Mutating an antibody Fv against a bacterial S4 domain protein

The target is a bacterial RNA-binding S4 domain-containing protein: METIKLRETDEFIKLGQALKAAGLVESGVEAKEVIQDGMVTVNGEVDTRRGRKLYPGDTASFDGQEIKIEK

The starting Fv, with VH and VL each numbered sequentially: VH: QVQLVQSGAEVKKPGASVKVSCKASGYTLFFESVHWVRQAPGQGLEWMGRILLKAGITKYAPRLQDRVTMTRDTSTSTVYMELSSLRSEDTAVYYCARNGRTYMAYWGQGTTVTVSS VL: DVVMTQSPLSLPVTLGQPASISCKSSQSLLNDIFKSPLNWFQQRPGQSPRRLIYETSKRASGVPDRFSGSGSGTDFTLKISRVEAEDVGVYYCMQRLGSTITFGQGTRLEIK

Folding the sequences together gives this model.
Amino acid sequence: METIKLRETDEFIKLGQALKAAGLVESGVEAKEVIQDGMVTVNGEVDTRRGRKLYPGDTASFDGQEIKIEK
Amino acid sequence: QVQLVQSGAEVKKPGASVKVSCKASGYTLFFESVHWVRQAPGQGLEWMGRILLKAGITKYAPRLQDRVTMTRDTSTSTVYMELSSLRSEDTAVYYCARNGRTYMAYWGQGTTVTVSS
Amino acid sequence: DVVMTQSPLSLPVTLGQPASISCKSSQSLLNDIFKSPLNWFQQRPGQSPRRLIYETSKRASGVPDRFSGSGSGTDFTLKISRVEAEDVGVYYCMQRLGSTITFGQGTRLEIK
């Protein structure tokens, strides 16, 4: 499980940004495609919104890799 | 369980192309990325690239991007790696590897490609 | 690209003794926003590689507890507490920062 630590001033990170920051996709275009194709889950459920807000404690999963958001 | 079965060994001349297939069989839950990794005789592992099975999006190693093409056939759960303009240095065992719950969890049996005059 | 450097490249070990393999990356696998875990693979003679360690320290299914991984940033270690005959093979570290994958050169473990 990879971890994204939010900056002190950030309350969340968007799902597309999280995938890119974790290196699971290379671009915003790739993030949009895989999310909208239903290939990504948030907290175990498919989420098709690239703008889905991920807060501390949330997990996203893509391609057999999990990302946990931490403060 | 998931098994990855690759096409058989190939003998090629310099300048030719080779196309290696990798098919998933057995029970599968979820497969997105298929990677290709090659290993020259007595050498280490070299990552060639990967393709996302459903989306068809590719990423190639910079050293090979001009000669490698990866494609897929979602109806047969098969991916292909084609390497063109073959050289003797391309003699290697070519592996496919797929992600599962962890990165590169499943590996094919390998396909030997021999490039000789 | 990130370069992964393993040492030693050849590791003769007496049966039953511990073994340790170092892997160093040319840039940190940990940054301000996230950490990318290091992976270890084992390739026994004549076989395909298999996963050994993922997320730096987690053993893959079926991997004995004599194998352990540790490290962070640029320095990573694979340890075998008691080498057995079945452990003969080549060990590779692997990273995937930025979706580009690189392997270490491999460490050949042999029973002396």

Every structure and outcome here is a prediction, and none comes from a binding measurement.

Round 1. Asparagine in place of VL Ile33, in CDR-L1, scores below the starting design, which serves as the reference. The mutation trades a branched hydrocarbon for a polar amide. Neither design has a reliable position on the target, so contacts cannot explain the result.

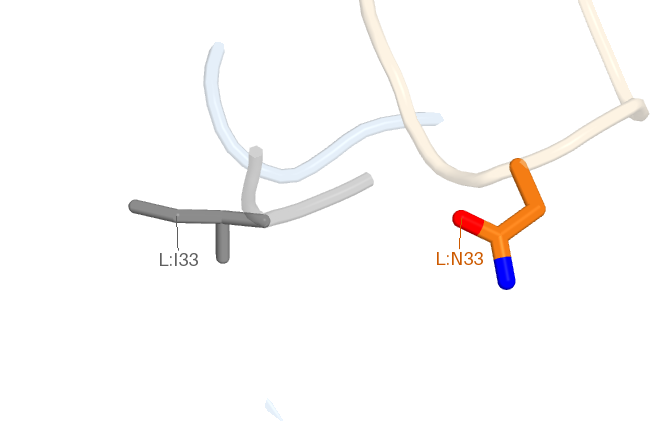
Asparagine (orange) in place of VL Ile33 (gray), with the old binder overlaid on the new pose and no target residue (blue in close-ups) near enough to draw. Here and below, any dashes link polar atoms that lie close in one sampled model; the text goes by what most predictions agree on, which may be fewer bonds.

Round 2. With tryptophan in place of VH Lys54 (CDR-H2) and alanine in place of VL Glu55 (CDR-L2), computed binding goes down. Two charges disappear together, and the pose is uncertain before and after, so neither mutation can be singled out.

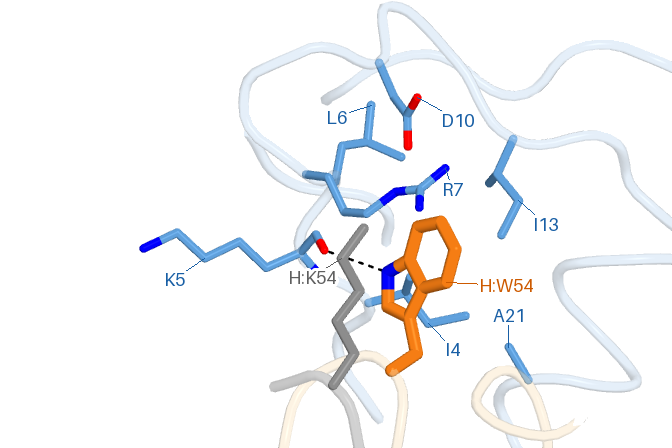
Tryptophan in place of VH Lys54, with the old binder overlaid on the new pose, near target residues including Ile4, Lys5, Leu6 and Arg7.

Round 3. Lysine in place of VL Ile33 is expected to give a weaker binder than the reference. A flexible, positively charged side chain in CDR-L1 leaves the docking as unsettled as before, with no dependable contact to interpret.

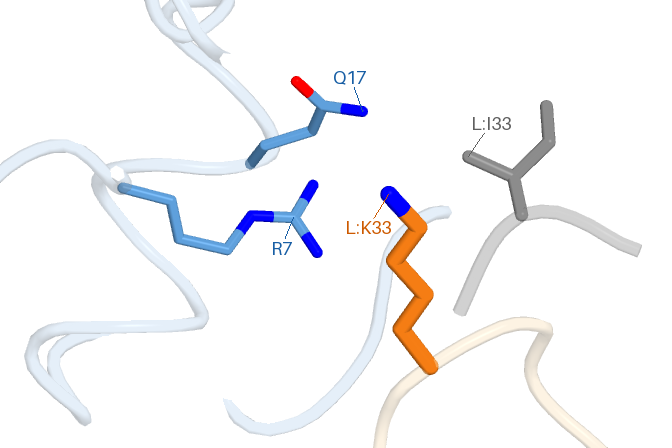
Lysine in place of VL Ile33, with the old binder overlaid on the new pose, near target Arg7 and Gln17.

Round 4. Asparagine in place of VH Ser33 (CDR-H1), together with tyrosine in place of VH Thr102 (CDR-H3), scores below the reference. Both mutations enlarge small polar side chains, but the Fv still finds no clear placement.

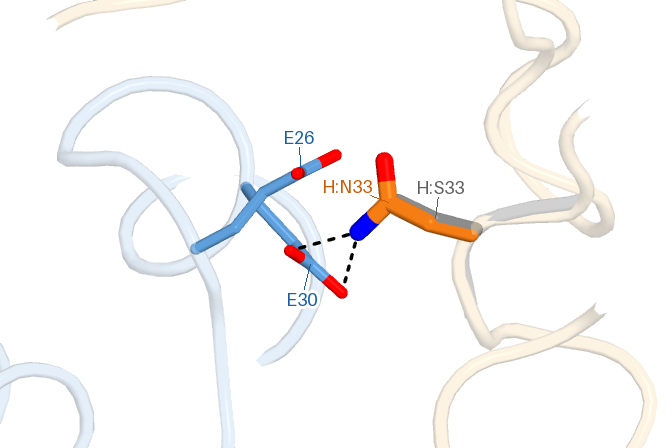
Asparagine in place of VH Ser33, with the old binder overlaid on the new pose, near target Glu26 and Glu30.

Round 5. Computed binding goes down with leucine in place of VL Ile33. Even this isomer, which keeps the size and hydrophobicity, fails to match isoleucine. Branching next to the backbone may matter, though no trustworthy pose is available to check the idea.

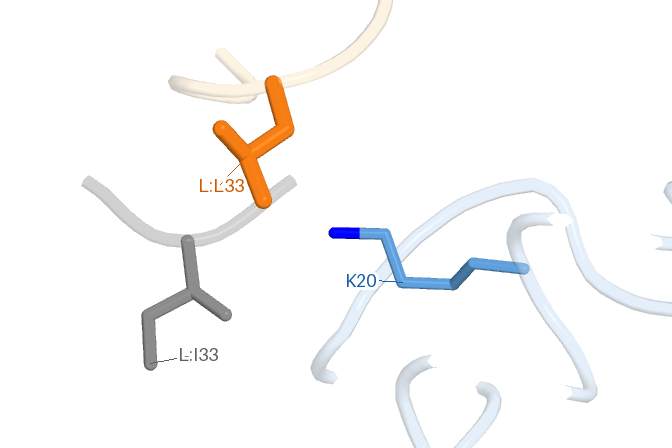
Leucine in place of VL Ile33, with the old binder overlaid on the new pose, near target Lys20.

Round 6. The design with leucine in place of both VH Glu32 (CDR-H1) and VH Gly100 (CDR-H3) is expected to be a weaker binder. It gives up a negative charge and a flexible backbone position for hydrophobic bulk, and its pose stays unresolved. The starting design remains the reference.

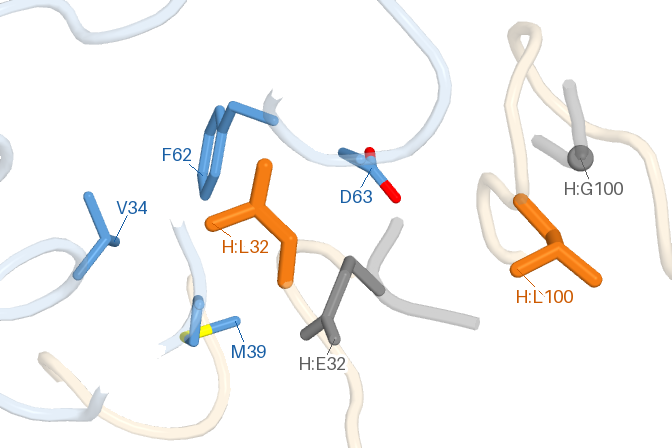
Leucines in place of VH Glu32 and VH Gly100, with target Val34, Met39, Phe62 and Asp63.

Round 7. With tyrosine in place of VH Glu32, computed binding goes up, and this design becomes the reference. The Fv now has a credible pose, with VH Tyr32 resting against the target loop at Asp63 and Gly64. Glutamate would probably be repelled by that aspartate, whereas a neutral ring can lie flat against the loop. Round 6 also removes the charge, so either the ring itself matters or the second mutation there hides a benefit.

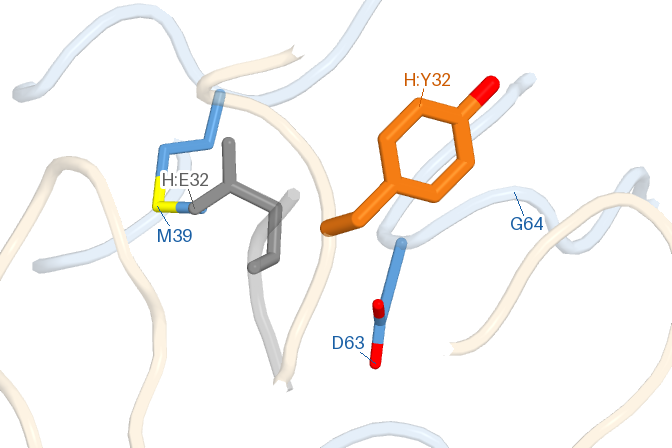
Tyrosine in place of VH Glu32, with target Met39, Asp63 and Gly64.

Round 8. Isoleucine in place of VL Arg96, in CDR-L3, scores below the new reference. The arginine forms a salt bridge with target Glu2 and a hydrogen bond to the backbone of target Gly23. Isoleucine's side chain can make neither, and the pose becomes uncertain again, suggesting that the arginine helps anchor the Fv.

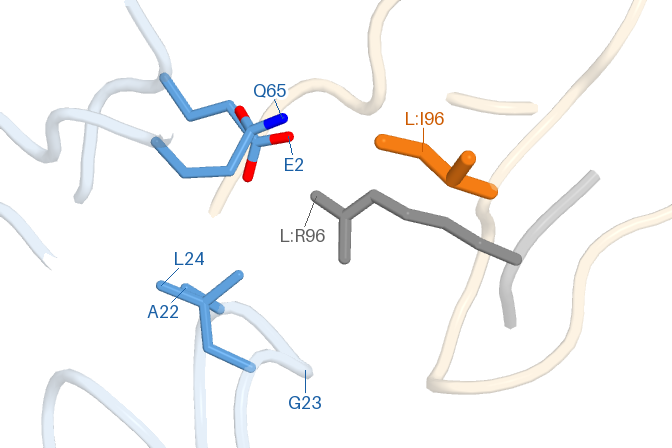
Isoleucine in place of VL Arg96, with target Glu2, Ala22, Gly23, Leu24 and Gln65.

Round 9. Tyrosine in place of VH Ser33, with histidine in place of VH Ile57 (CDR-H2), scores far above the reference, and both are carried forward. Serine hydrogen-bonds to target Asp63 through its side chain and its backbone. Tyrosine keeps the backbone bond, lies against target Phe62 and Asp63, and reaches far enough to hydrogen-bond with target Glu30 and the Leu24 backbone. At VH position 57, isoleucine only grazes Glu33 and Val34 of the target helix, while histidine sits against target Glu30 and Glu33 and hydrogen-bonds to the latter. Elsewhere, VL Asp32 gains a salt bridge with target Arg7, and VL Ile33 settles against target Lys5 and Arg7. Both rings seem to fill unused space, but their contributions cannot be separated here.

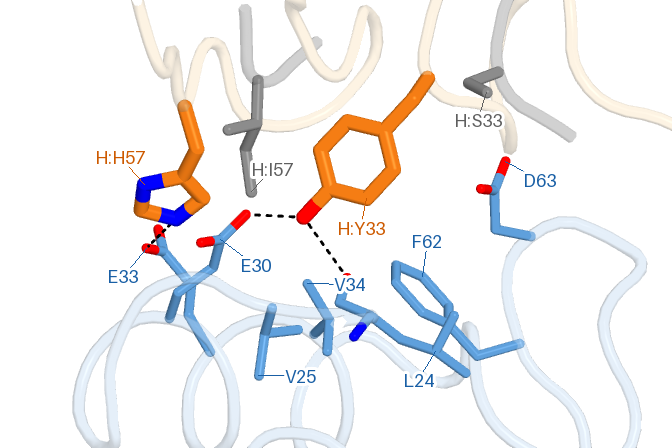
Tyrosine in place of VH Ser33 and histidine in place of VH Ile57, with target residues including Leu24, Glu30, Glu33, Phe62 and Asp63.

Round 10. Glycine in place of VH His57 is expected to make a weaker binder. The ring's packing on the helix and its hydrogen bond to target Glu33 disappear, leaving only a faint contact with target Glu30. VH Tyr33 gains packing against target Leu24, but VL Asp32 loses its salt bridge with target Arg7. The histidine side chain appears to contribute, and it stays.

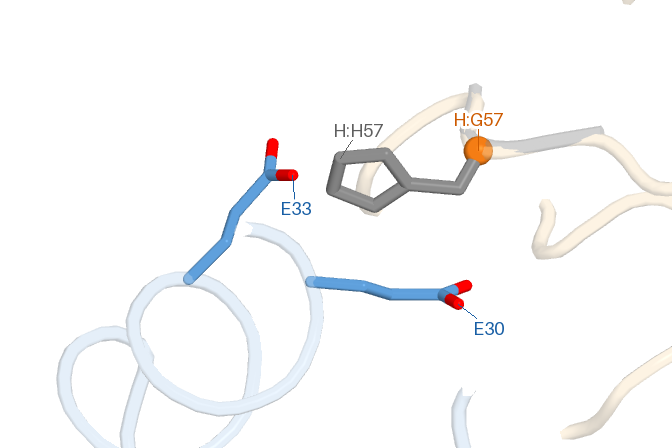
Glycine in place of VH His57, with target Glu30 and Glu33.

Round 11. With phenylalanine in place of VH His57 and leucine in place of VH Met104 (CDR-H3), computed binding goes up, giving a new reference. Phenylalanine covers target Glu30 and Glu33 as histidine does, without the hydrogen bond. This suggests that a ring lying over the glutamates' carbon stems matters more than a polar link to their tips. Neither residue at VH position 104 contacts the target steadily, but an indirect contribution from leucine remains possible.

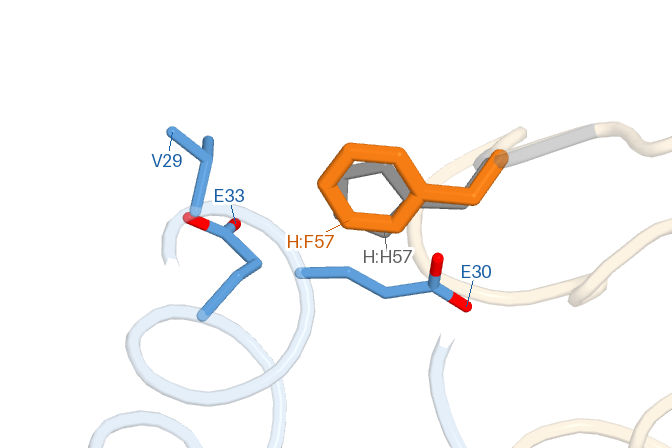
Phenylalanine in place of VH His57, with target Val29, Glu30 and Glu33.

Round 12. Arginine in place of VH Tyr33, plus tyrosine in place of VL Asp32 (CDR-L1), scores far below the reference. Arginine keeps the contacts with target Leu24, Phe62 and Asp63 and forms salt bridges with target Glu30 and Asp63. VH Arg101 also gains a backbone hydrogen bond to target Gln65, and VL Ser99 gains packing against target Glu26. CDR-L1, however, loosens. The new tyrosine gives up the salt bridge to target Arg7 and merely brushes target Ala21. VL Ile33 loses its backbone pairing with target Lys5 and its packing against Arg7, and VL Phe34 lifts off target Glu2. These losses may drive the drop, as may the cost of burying arginine's charge.

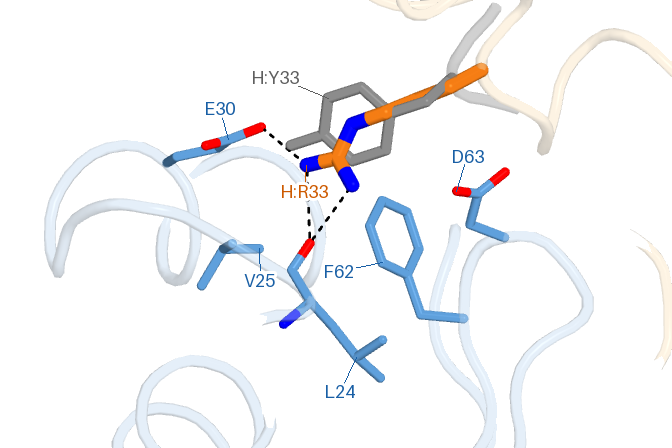
Arginine in place of VH Tyr33, with target Leu24, Val25, Glu30, Phe62 and Asp63.

Round 13. With histidine in place of VH Phe31 (CDR-H1) and serine in place of VH Phe57, the Fv is expected to be a weaker binder. Histidine meets target Met39 just as phenylalanine does. Serine exchanges packing across target Glu30 and Glu33 for a hydrogen bond to Glu30. VH Lys54 loses a salt bridge with target Asp37, while VL Phe34 picks up target Ile4. Losing the ring at VH position 57 is a plausible cause, consistent with round 10, although the histidine may share responsibility.

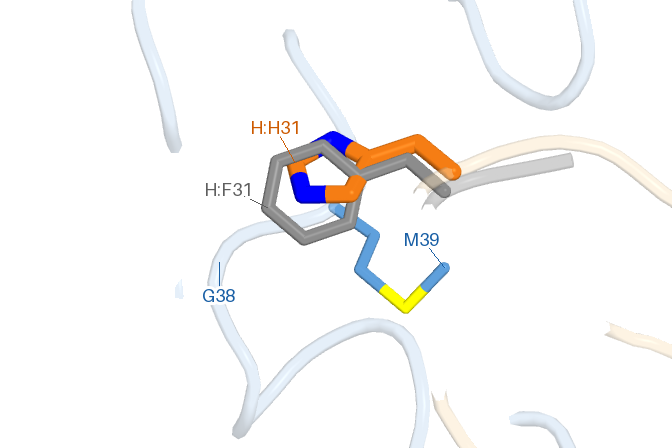
Histidine in place of VH Phe31, with target Gly38 and Met39.

Round 14. Threonine in place of VL Ser99, in CDR-L3, scores about level with the reference, so serine stays. Both hydroxyls hydrogen-bond to target Glu26. Threonine, with its extra methyl, also fits against target loop residues Gly23, Val25 and Glu26, but the added contact brings no clear predicted benefit.

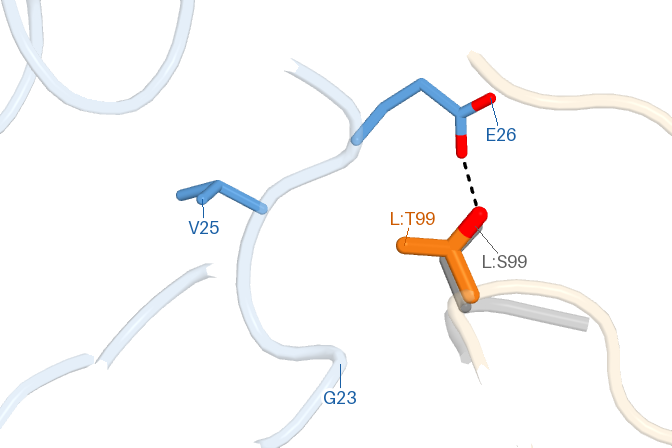
Threonine in place of VL Ser99, with target Gly23, Val25 and Glu26.

Round 15. Glutamate in place of VL Phe34, in CDR-L1, sends computed binding down. The ring rests on target Glu2 and Ala22, whereas glutamate makes only a glancing contact with target Lys5. VL Asp32 and VL Ile33 both lose their hold on target Arg7, and the isoleucine's backbone bond to target Lys5 breaks. Lost packing and repulsion from target Glu2 probably dislodge the loop.

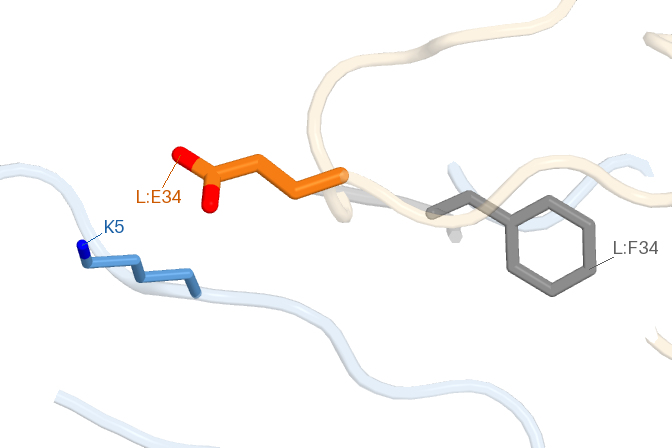
Glutamate in place of VL Phe34, with the old binder overlaid on the new pose, near target Lys5.

Round 16. Proline in place of VH Tyr103, in CDR-H3, scores above the reference and is kept. Tyrosine leans on target Gln65, which proline hardly reaches. VL Lys35 gains a backbone-to-backbone hydrogen bond with target Thr3. Meanwhile, the salt bridges from VH Arg50 to target Glu30 and from VL Asp32 to target Arg7 disappear, as does the packing of VL Ile33 against target Ala21. The contacts do not readily explain the gain. Proline may stiffen CDR-H3 or let VL align better with the target's first strand.

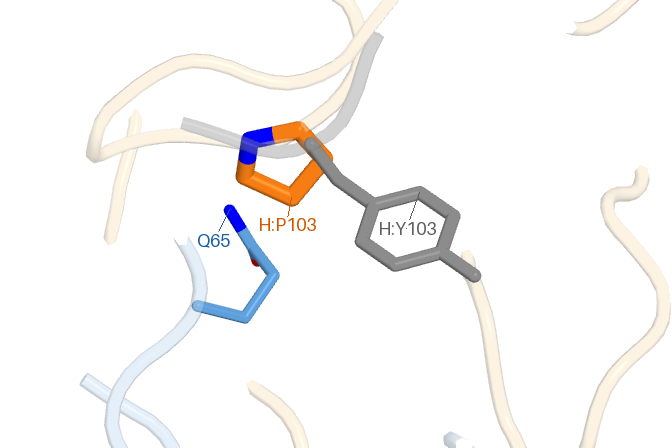
Proline in place of VH Tyr103, with target Gln65.

The round 16 design is the best overall and is expected to be a far stronger binder than the start. It carries Tyr32, Tyr33, Phe57, Pro103 and Leu104 in VH, with VL unchanged: VH: QVQLVQSGAEVKKPGASVKVSCKASGYTLFFYYVHWVRQAPGQGLEWMGRILLKAGFTKYAPRLQDRVTMTRDTSTSTVYMELSSLRSEDTAVYYCARNGRTPLAYWGQGTTVTVSS VL: DVVMTQSPLSLPVTLGQPASISCKSSQSLLNDIFKSPLNWFQQRPGQSPRRLIYETSKRASGVPDRFSGSGSGTDFTLKISRVEAEDVGVYYCMQRLGSTITFGQGTRLEIK

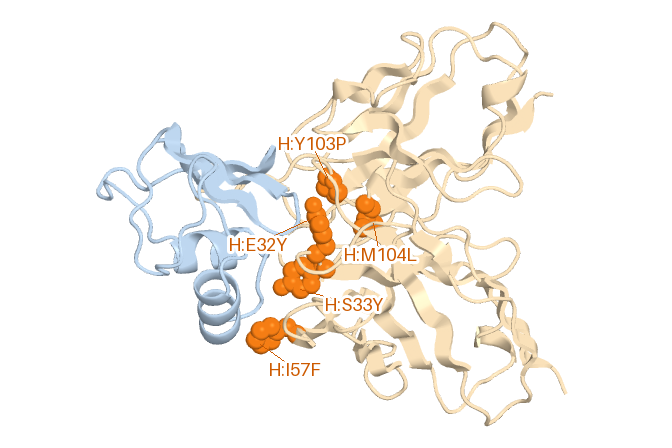
The final complex, with the target pale blue, the binder pale orange and the side chains that differ from the start as orange spheres.

Against this target, the predictions favor neutral aromatic side chains in VH, even where the surface is acidic. VH Tyr32 covers target Asp63, and VH Tyr33 combines packing against target Phe62 and Asp63 with hydrogen bonds to Glu30 and the Leu24 backbone. VH position 57 suits a ring lying across target Glu30 and Glu33. Around these, the final model places VH Phe31, Leu52 and Lys54 against target Met39, with hydrogen bonds from VH Asn99 to target Asp63 and from the VH Gly100 backbone to target Gln65. VH Lys59 forms a salt bridge with target Glu26, and VH position 103 does better with proline than tyrosine despite little direct contact.

In VL, the predictions favor holding the target's N-terminal strand. VL Arg96 pairs with target Glu2, VL Phe34 covers target Glu2 and Ala22, and the backbones of VL Ile33 and Lys35 bond to those of target Lys5 and Thr3. Either serine or threonine at VL position 99 supplies a hydroxyl for target Glu26. The predictions argue against glutamate at VH position 32 or VL position 34, very small residues at VH position 57, and a hydrophobic replacement for VL Arg96. They also caution against judging a design by its salt bridges, since gaining some while CDR-L1 loses its grip accompanies a large fall in computed binding.